Reshaping a nanobody against a DUF5615 protein

The target is a DUF5615 domain-containing protein from a Thermoproteota archaeon, and the sequence used here may be just one domain of it. The site spans a helical stretch and nearby strands and loops, mixing hydrophobic, polar and positively charged side chains.

Target sequence: MKVLTVGDLGIRGADDEEVLEAAAGLRVPLLSLDVKDFSRLHVSWLNGRMAHFGIILVSTKSLRILGPGGVAARVVEVLGWYRGQTGWVHYV

The binder is a 124-residue nanobody, with three variable loops, CDR1 to CDR3, on a supporting framework.

Starting sequence: QVQLVESGGGLVQTGDSLRLSCAASGRLSDIFFLGWFRQAPGKERELVAAIFLFDDSTYYADFAKGRFTISRDNAKNMLYLRMSSLKPEDTAVYYCAAERIGYSSGYNYENLYWGQGTQVTVSS

Co-folded model of the target and the binder:
């Protein structure tokens, strides 16, 4: 599974747009718990006619219900559904 | 699919307020956001505001912040845009739009659902 998480870059002081730009540069989806900020960023990129390679958003509610293992299983399914596509957003 | 029908446009004066409405129907259960875009003559269509159906949080273009408010009525499947302190540069056709979860919109808006638009004209 090839996906970039906010934690991989956000701890180093990168803002959300920098993280999405990094994921787009690597041509991989972005996985984030920061549902609100990345939903807004998706719309901002759409308005600017820029595309990313996918954003998977995980709410704290979903993480509580499914646990980390359940979330991971859902992420794998989502990645299969959108393989090769750009510009998509999916909630887990 | 999704059908979107705008209303509430018209001719107003600088400084006035106006509320746009959008009736949404069809399959709405997997909509990621509902929003308003506008297109002035000779310009590209641009986002005004969006509301995310997951948590009802909102996003505003810079020119809209402080002047425009997006809201929706879940029971009636209505989307609203209240515009205040209108200026001549707000003159445009305003479009209601929707994006489904998982659909790729790319960079040309081809996968968004659009209404037919409603004209707003702000005179000096």
């Amino acid at each position: 599974m090839k996906v970039l998480t906010v934690g991989d870059l956000g701890i180093r002081g990168a803002d959300d747009e920098e993280v999405l730009e990094a994921a787009a540069g690597l041509r991989v989806p972005l996985l984030s718990l920061d549902v609100k900020d990345f939903s807004r960023l998706h719309v901002s990129w759409l308005n600017g006619r820029m595309a990313h390679f996918g954003i998977i958003l995980v709410s704290t509610k979903s993480l509580r219900i499914l646990g980390p293992g359940g979330v991971a299983a859902r992420v794998v399914e989502v990645l299969g559904w959108y393989r090769g596509q750009t510009g998509w957003v999916h909630y887990v | 699919q999704v059908q979107l029908v705008e209303s509430g446009g018209g001719l107003v004066q600088t400084g006035d307020s106006l509320r746009l409405s959008c009736a949404a129907s069809g399959r709405l259960s997997d909509i990621f956001f509902l929003g308003w875009f506008r297109q002035a003559p000779g310009k590209e269509r641009e986002l005004v505001a969006a509301i995310f159906l997951f948590d009802d949080s909102t996003y505003y273009a810079d020119f809209a912040k402080g002047r425009f408010t997006i809201s929706r009525d879940n029971a009636k499947n209505m989307l609203y845009l209240r515009m205040s302190s209108l200026k001549p540069e707000d003159t445009a056709v305003y479009y209601c739009a929707a994006e489904r979860i998982g659909y790729s919109s790319g960079y040309n808006y081809e996968n968004l659902y659009w209404g037919q638009g409603t004209q707003v004209t702000v005179s000096s």

Every structure and binding outcome here comes from computational prediction, not measurement. Residues are numbered sequentially along each chain, without an antibody numbering scheme. Each design mutates the nanobody and is compared with the baseline, the best design up to that point.

What does Phe52→Leu do in CDR2?

Result: A large predicted loss. The binder's Phe52 rests against Ser39, Arg40 and Val43 on the target helix, and with leucine the complex cannot be modelled reliably. Leucine is hydrophobic too, so the spot probably needs the ring's broad, flat surface. Phe52 stays.

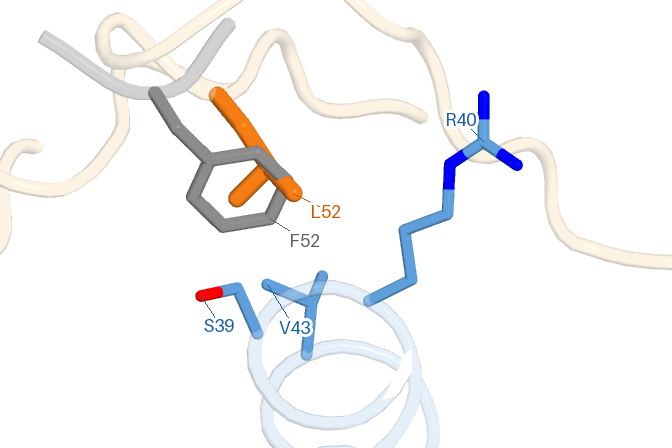
Phe52→Leu beside target Ser39, Arg40 and Val43, with the old side chain gray, the new one orange and target residues blue. Dashes in these pictures mark polar contacts in a single prediction; the text follows the consensus of the predictions, so the two can differ.

How does Tyr107→His fare in CDR3?

Result: It ranks far worse and is dropped. The tyrosine lies against the target's Arg49 and Ala51, while the histidine version finds no dependable placement. A smaller, more polar ring may cover that patch poorly, but there are no trustworthy new contacts to confirm this.

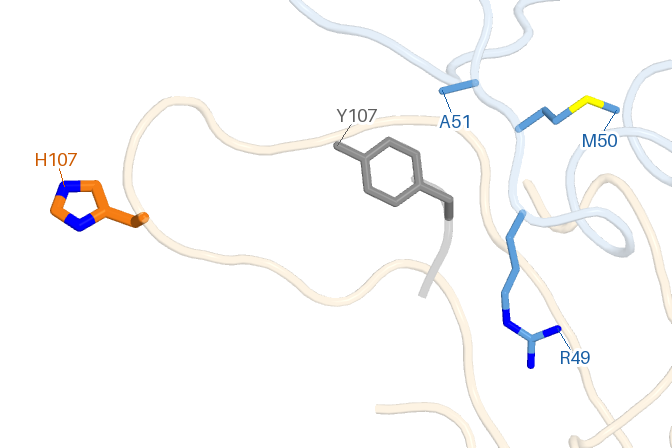
Tyr107→His, overlaid on the earlier pose, near target Arg49, Met50 and Ala51.

What happens with Phe32→Met in CDR1?

Result: The mutation is predicted to diminish binding, so it is set aside. Methionine reaches the same target residues as phenylalanine: Ser39, His42, Val89 and Tyr91. Elsewhere, binder Glu44 no longer leans against target Arg49, and binder Ile101 leaves target His90. A flexible chain may brace this meeting point of helix and strand less well than a rigid ring.

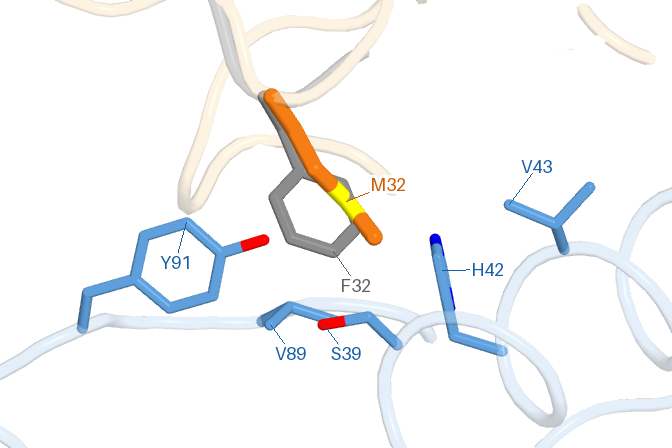
Phe32→Met among target Ser39, His42, Val43, Val89 and Tyr91.

And Phe54→Tyr, which adds a hydroxyl in CDR2?

Result: A predicted gain, and a new baseline. The phenylalanine touches the target's Val35, Ser59 and Tyr91. Tyrosine gives up Ser59, keeps the others, and forms hydrogen bonds to the target's Ser39 and the backbone of Val35. Binder Phe32 also reaches target Leu57. The likely advantage is that the ring keeps its hydrophobic role while the hydroxyl finds polar partners.

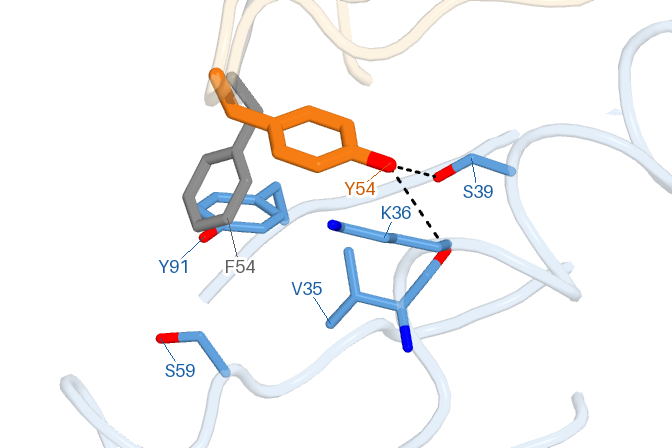
Phe54→Tyr with target Val35, Lys36, Ser39, Ser59 and Tyr91.

What about Phe32→Leu in CDR1, together with Ser105→Asp and Tyr109→Gln in CDR3?

Result: The trio is predicted to destabilize the complex severely and is discarded. Leu32 only grazes the target where phenylalanine fitted between helix and strands. Asp105 loses serine's faint contact with target Thr86, and Gln109 gives up tyrosine's hold on target Leu46, Asn47 and Arg49. Binder Tyr54 also loses its hydrogen bond to target Ser39. Several parts of the interface loosen at once, so no single mutation can be blamed.

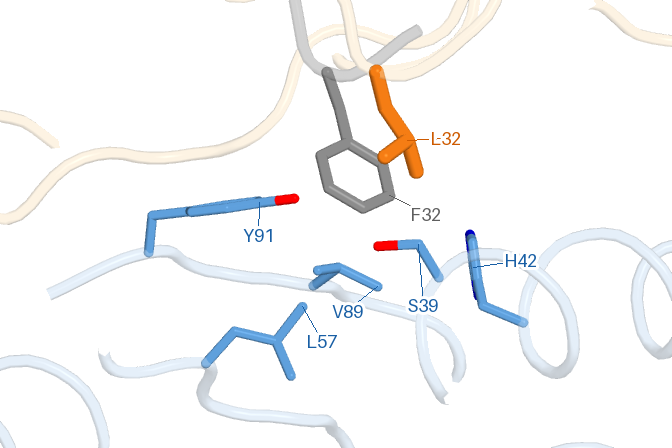
Phe32→Leu near target Ser39, His42, Leu57, Val89 and Tyr91.

How does Ala50→Thr in CDR2 compare?

Result: It ranks about the same, and the baseline stands. Alanine just brushes the target's Val43, whereas threonine sits against it, and binder Ser104 gains a hydrogen bond to the backbone of target Thr86. There seems to be room for a larger side chain, but little reward for it.

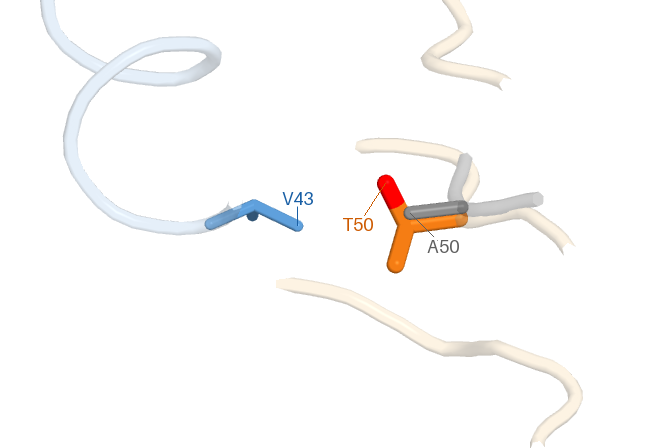
Ala50→Thr next to target Val43.

What follows from Tyr54→Trp in CDR2?

Result: A predicted loss. Tryptophan still touches the target's Val35, but loses tyrosine's hydrogen bonds and its contacts with target Ser39 and Tyr91. Binder Tyr109 also loses contacts with target Asn47. The bulkier ring probably cannot offer a polar group where the hydroxyl sat, and Tyr54 is retained.

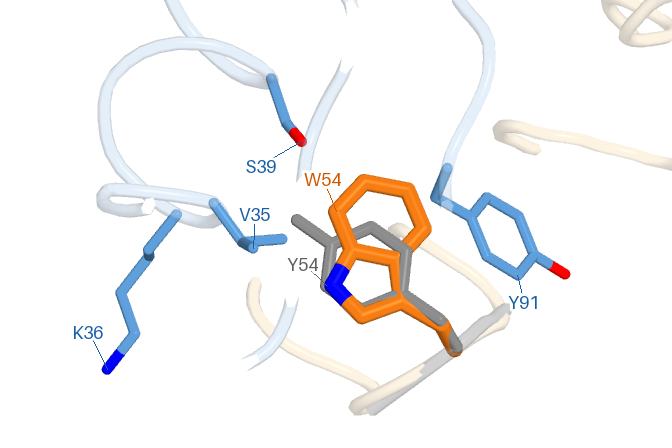
Tyr54→Trp beside target Val35, Lys36, Ser39 and Tyr91.

What if Phe52→Leu and Tyr54→Ala in CDR2 are combined with Tyr107→Arg in CDR3?

Result: The design ranks far worse and is not kept. No credible arrangement of the complex emerges. It removes the rings facing the target helix from Val35 to Val43 and puts a positive charge where tyrosine met target Arg49. Phe52→Leu was very damaging alone in the starting design, so the other mutations cannot be judged here.

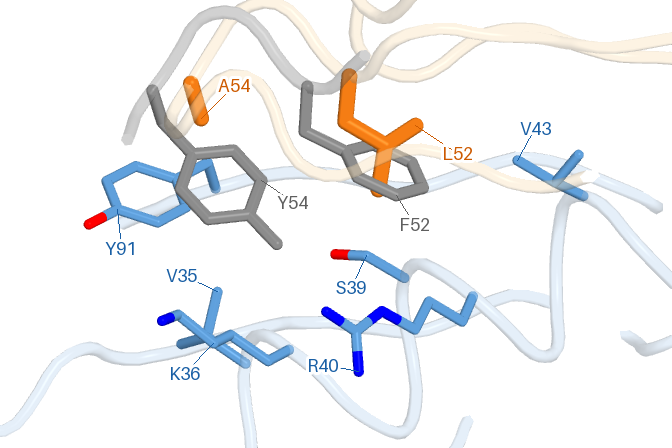
Phe52→Leu and Tyr54→Ala with target Val35, Lys36, Ser39, Arg40, Val43 and Tyr91.

What is the effect of Tyr109→Met in CDR3?

Result: It is predicted to boost binding and becomes the baseline. Tyrosine touches the target's Leu46, Asn47 and Arg49 and hydrogen-bonds to Asn47. Methionine keeps only Leu46, so the contacts alone do not explain the gain. Perhaps a flexible hydrophobic chain fits that leucine more comfortably, and the lost hydrogen bonds were worth little against competing water.

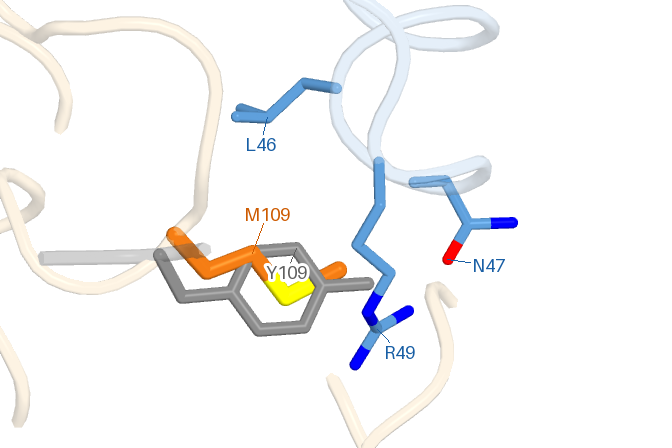
Tyr109→Met near target Leu46, Asn47 and Arg49.

How does the same swap play out in CDR2, as Tyr59→Met?

Result: No real change is predicted, and the baseline keeps its tyrosine. Methionine preserves the contacts with target Arg40 and Val43 but lets go of Ser44. This suggests that neither the ring nor the Ser44 contact is essential.

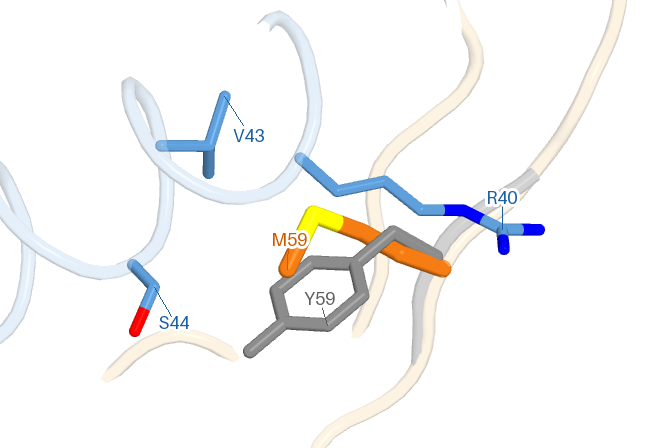
Tyr59→Met alongside target Arg40, Val43 and Ser44.

What comes of Tyr59→Leu in CDR2, with Gly102→Asp and Tyr103→Trp in CDR3?

Result: A large predicted loss, so none is carried forward. Leu59 keeps target Arg40 but loses Val43 and Ser44. Asp102 lacks glycine's backbone hydrogen bond to target Val89 and merely skims His90. Trp103 makes a new contact with target Tyr91, but the nanobody shifts, and its framework residues Arg45 and Leu47 lose backbone hydrogen bonds to the target. Replacing a flexible glycine could distort the loop, though this design does not isolate the cause.

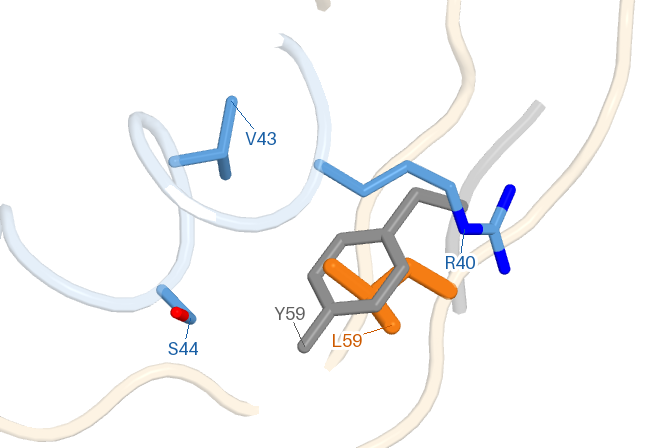
Tyr59→Leu with target Arg40, Val43 and Ser44.

What does Phe32→Asp do in CDR1?

Result: It is predicted to diminish binding sharply and is rejected. The phenylalanine nestles among target Ser39, His42, Leu57 and Val89, and with aspartate the binder's position becomes uncertain. Burying a short, charged group beside leucine and valine is probably costly. As with methionine, the outcome points to a preference for the hydrophobic ring.

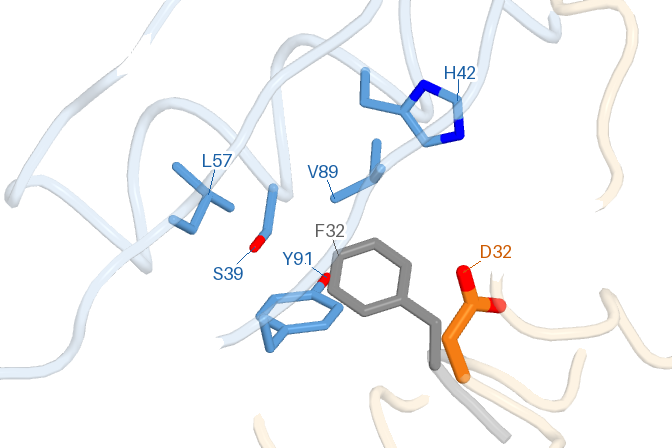
Phe32→Asp among target Ser39, His42, Leu57, Val89 and Tyr91.

How about Thr58→Arg in CDR2, plus Ser105→Gly and Gly106→Ser in CDR3?

Result: This combination ranks worse, leaving the baseline unchanged. The backbone hydrogen bond between binder Thr58 and target Arg40 gives way to a glancing contact, with like charges now close together. Position 105 trades a light touch on target Gly87 for one on Leu46, while Ser106 settles against Gly87. Both the lost bond and the altered loop are plausible causes.

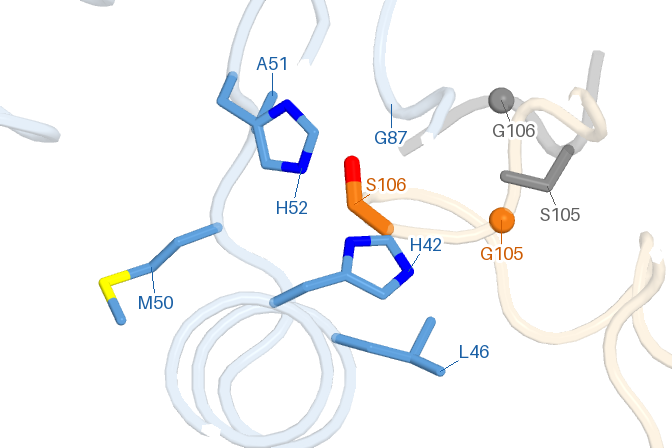
Ser105→Gly and Gly106→Ser, with the old binder overlaid on the new pose, near target His42, Leu46, Met50, Ala51, His52 and Gly87.

What happens when Tyr59→Met in CDR2 joins Ile101→Gln and Glu110→Asp in CDR3?

Result: Together they are predicted to stabilize the complex, and all enter the baseline. Met59 again holds target Arg40 and Val43. Gln101 keeps isoleucine's contact with target His90, extends to Tyr91 and hydrogen-bonds to its backbone, as suits an amide beside a strand. Position 110 has no lasting target contact before or after. Nearby, binder Gly102 loses its bond to target Val89, and binder Tyr107 moves from target Ala51 to Gly87. Since Tyr59→Met alone was neutral, Gln101 is a tempting explanation, but it is never tested separately.

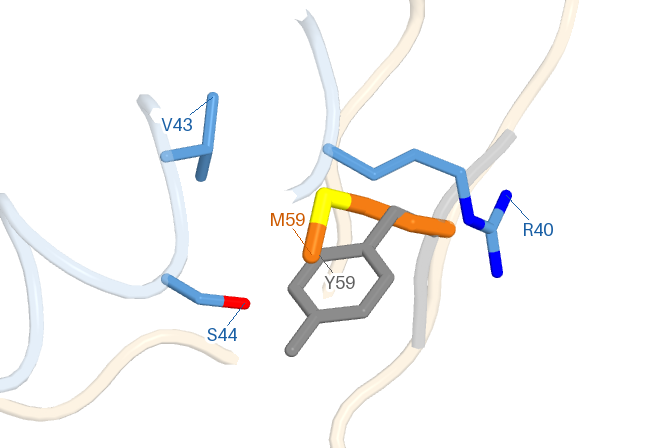
Tyr59→Met against target Arg40, Val43 and Ser44.

What does reversing a CDR3 charge with Glu99→Arg do?

Result: The design ranks worse, and Glu99 remains. Glutamate lies against target His42 and hydrogen-bonds to it. Arginine bonds instead to the backbone of target Gly87, and binder Gly102 regains its bond to target Val89. These apparently do not make up for the pairing of a carboxylate with histidine.

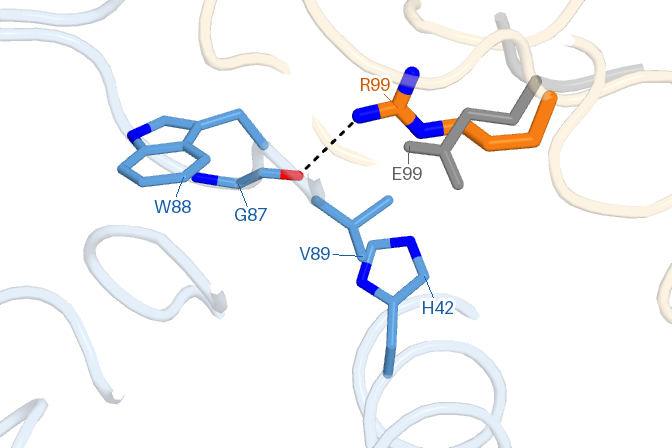
Glu99→Arg near target His42, Gly87, Trp88 and Val89.

How does Tyr107→Asp in CDR3 turn out?

Result: The prediction is essentially unchanged, and the baseline stays. Tyrosine now lies along target Gln85, Thr86 and Gly87, with a hydrogen bond to Gln85, while aspartate makes no consistent contact. The contrast with Tyr107→His is not explained by contacts alone. That design had a different baseline, with the tyrosine facing target Arg49, so this position's importance may depend on how the loop sits.

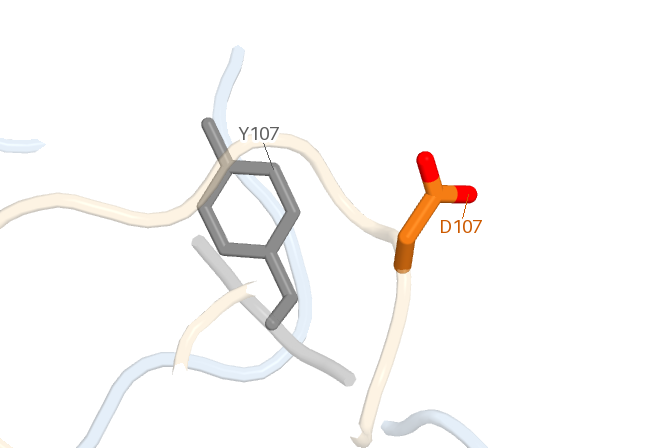
Tyr107→Asp, with the old binder overlaid on the new pose and no target residue close enough to draw.

What about Phe52→Gln and Ser57→Arg in CDR2, with Leu112→Phe in CDR3?

Result: A steep predicted loss, and the mutations are dropped. The complex no longer has a reliable modelled structure. Position 52 loses its ring against the target helix, Arg57 brings a positive charge near target Lys36, and Phe112 adds bulk where leucine met target Leu46. Any could contribute, though every design that replaces Phe52 shares this outcome.

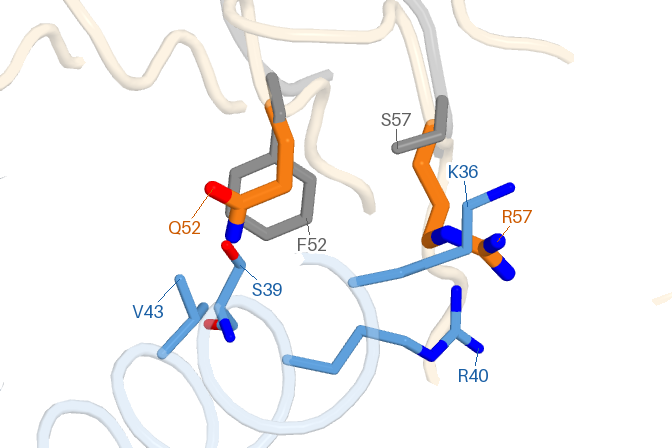
Phe52→Gln and Ser57→Arg, overlaid on the earlier pose, near target Lys36, Ser39, Arg40 and Val43.

The best design overall carries Phe54→Tyr, Tyr59→Met, Ile101→Gln, Tyr109→Met and Glu110→Asp. It ranks far better than the start, and its interface is predicted with confidence.

Final sequence: QVQLVESGGGLVQTGDSLRLSCAASGRLSDIFFLGWFRQAPGKERELVAAIFLYDDSTMYADFAKGRFTISRDNAKNMLYLRMSSLKPEDTAVYYCAAERQGYSSGYNMDNLYWGQGTQVTVSS

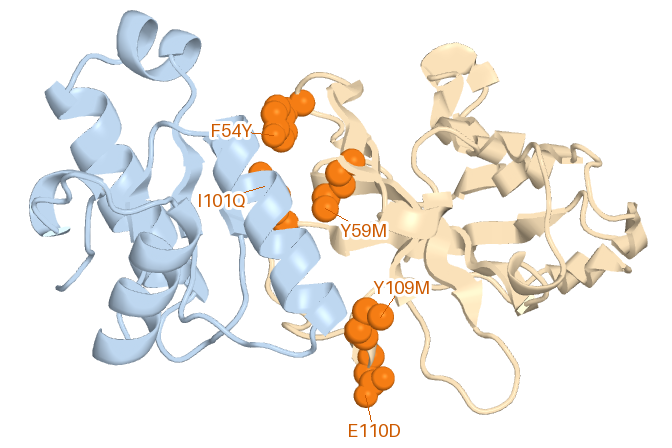
The final complex, with the target pale blue, the binder pale orange and the side chains that differ from the start as orange spheres.

For this target, the predictions favor aromatic rings along the helix. The binder's Phe32 bridges helix and strands, its Phe52 covers target Ser39, Arg40 and Val43, and its Tyr54 adds a hydrogen bond to target Ser39. They also favor hydrophobic cover for target Leu46, supplied by Met109 alongside the untested Phe33 and by Leu112, and a glutamate at binder position 99 facing target His42.

Gln101 fits the target strand at His90 and Tyr91, though its support comes from a combined change. Binder position 59 accepts tyrosine or methionine, position 50 accepts alanine or threonine, and position 107 appears to depend on context. The framework's Glu44, Arg45 and Leu47 engage target Arg49 and Asn47, but were never varied.

The predictions argue against replacing the rings at binder positions 32 and 52, enlarging 54 to tryptophan, or reversing the charge at 99. More tentatively, they discourage new arginines near this already positive site and a charged replacement for Gly102. They do not reward extra contacts as such, so how well a side chain suits its patch seems to matter more than how much it touches.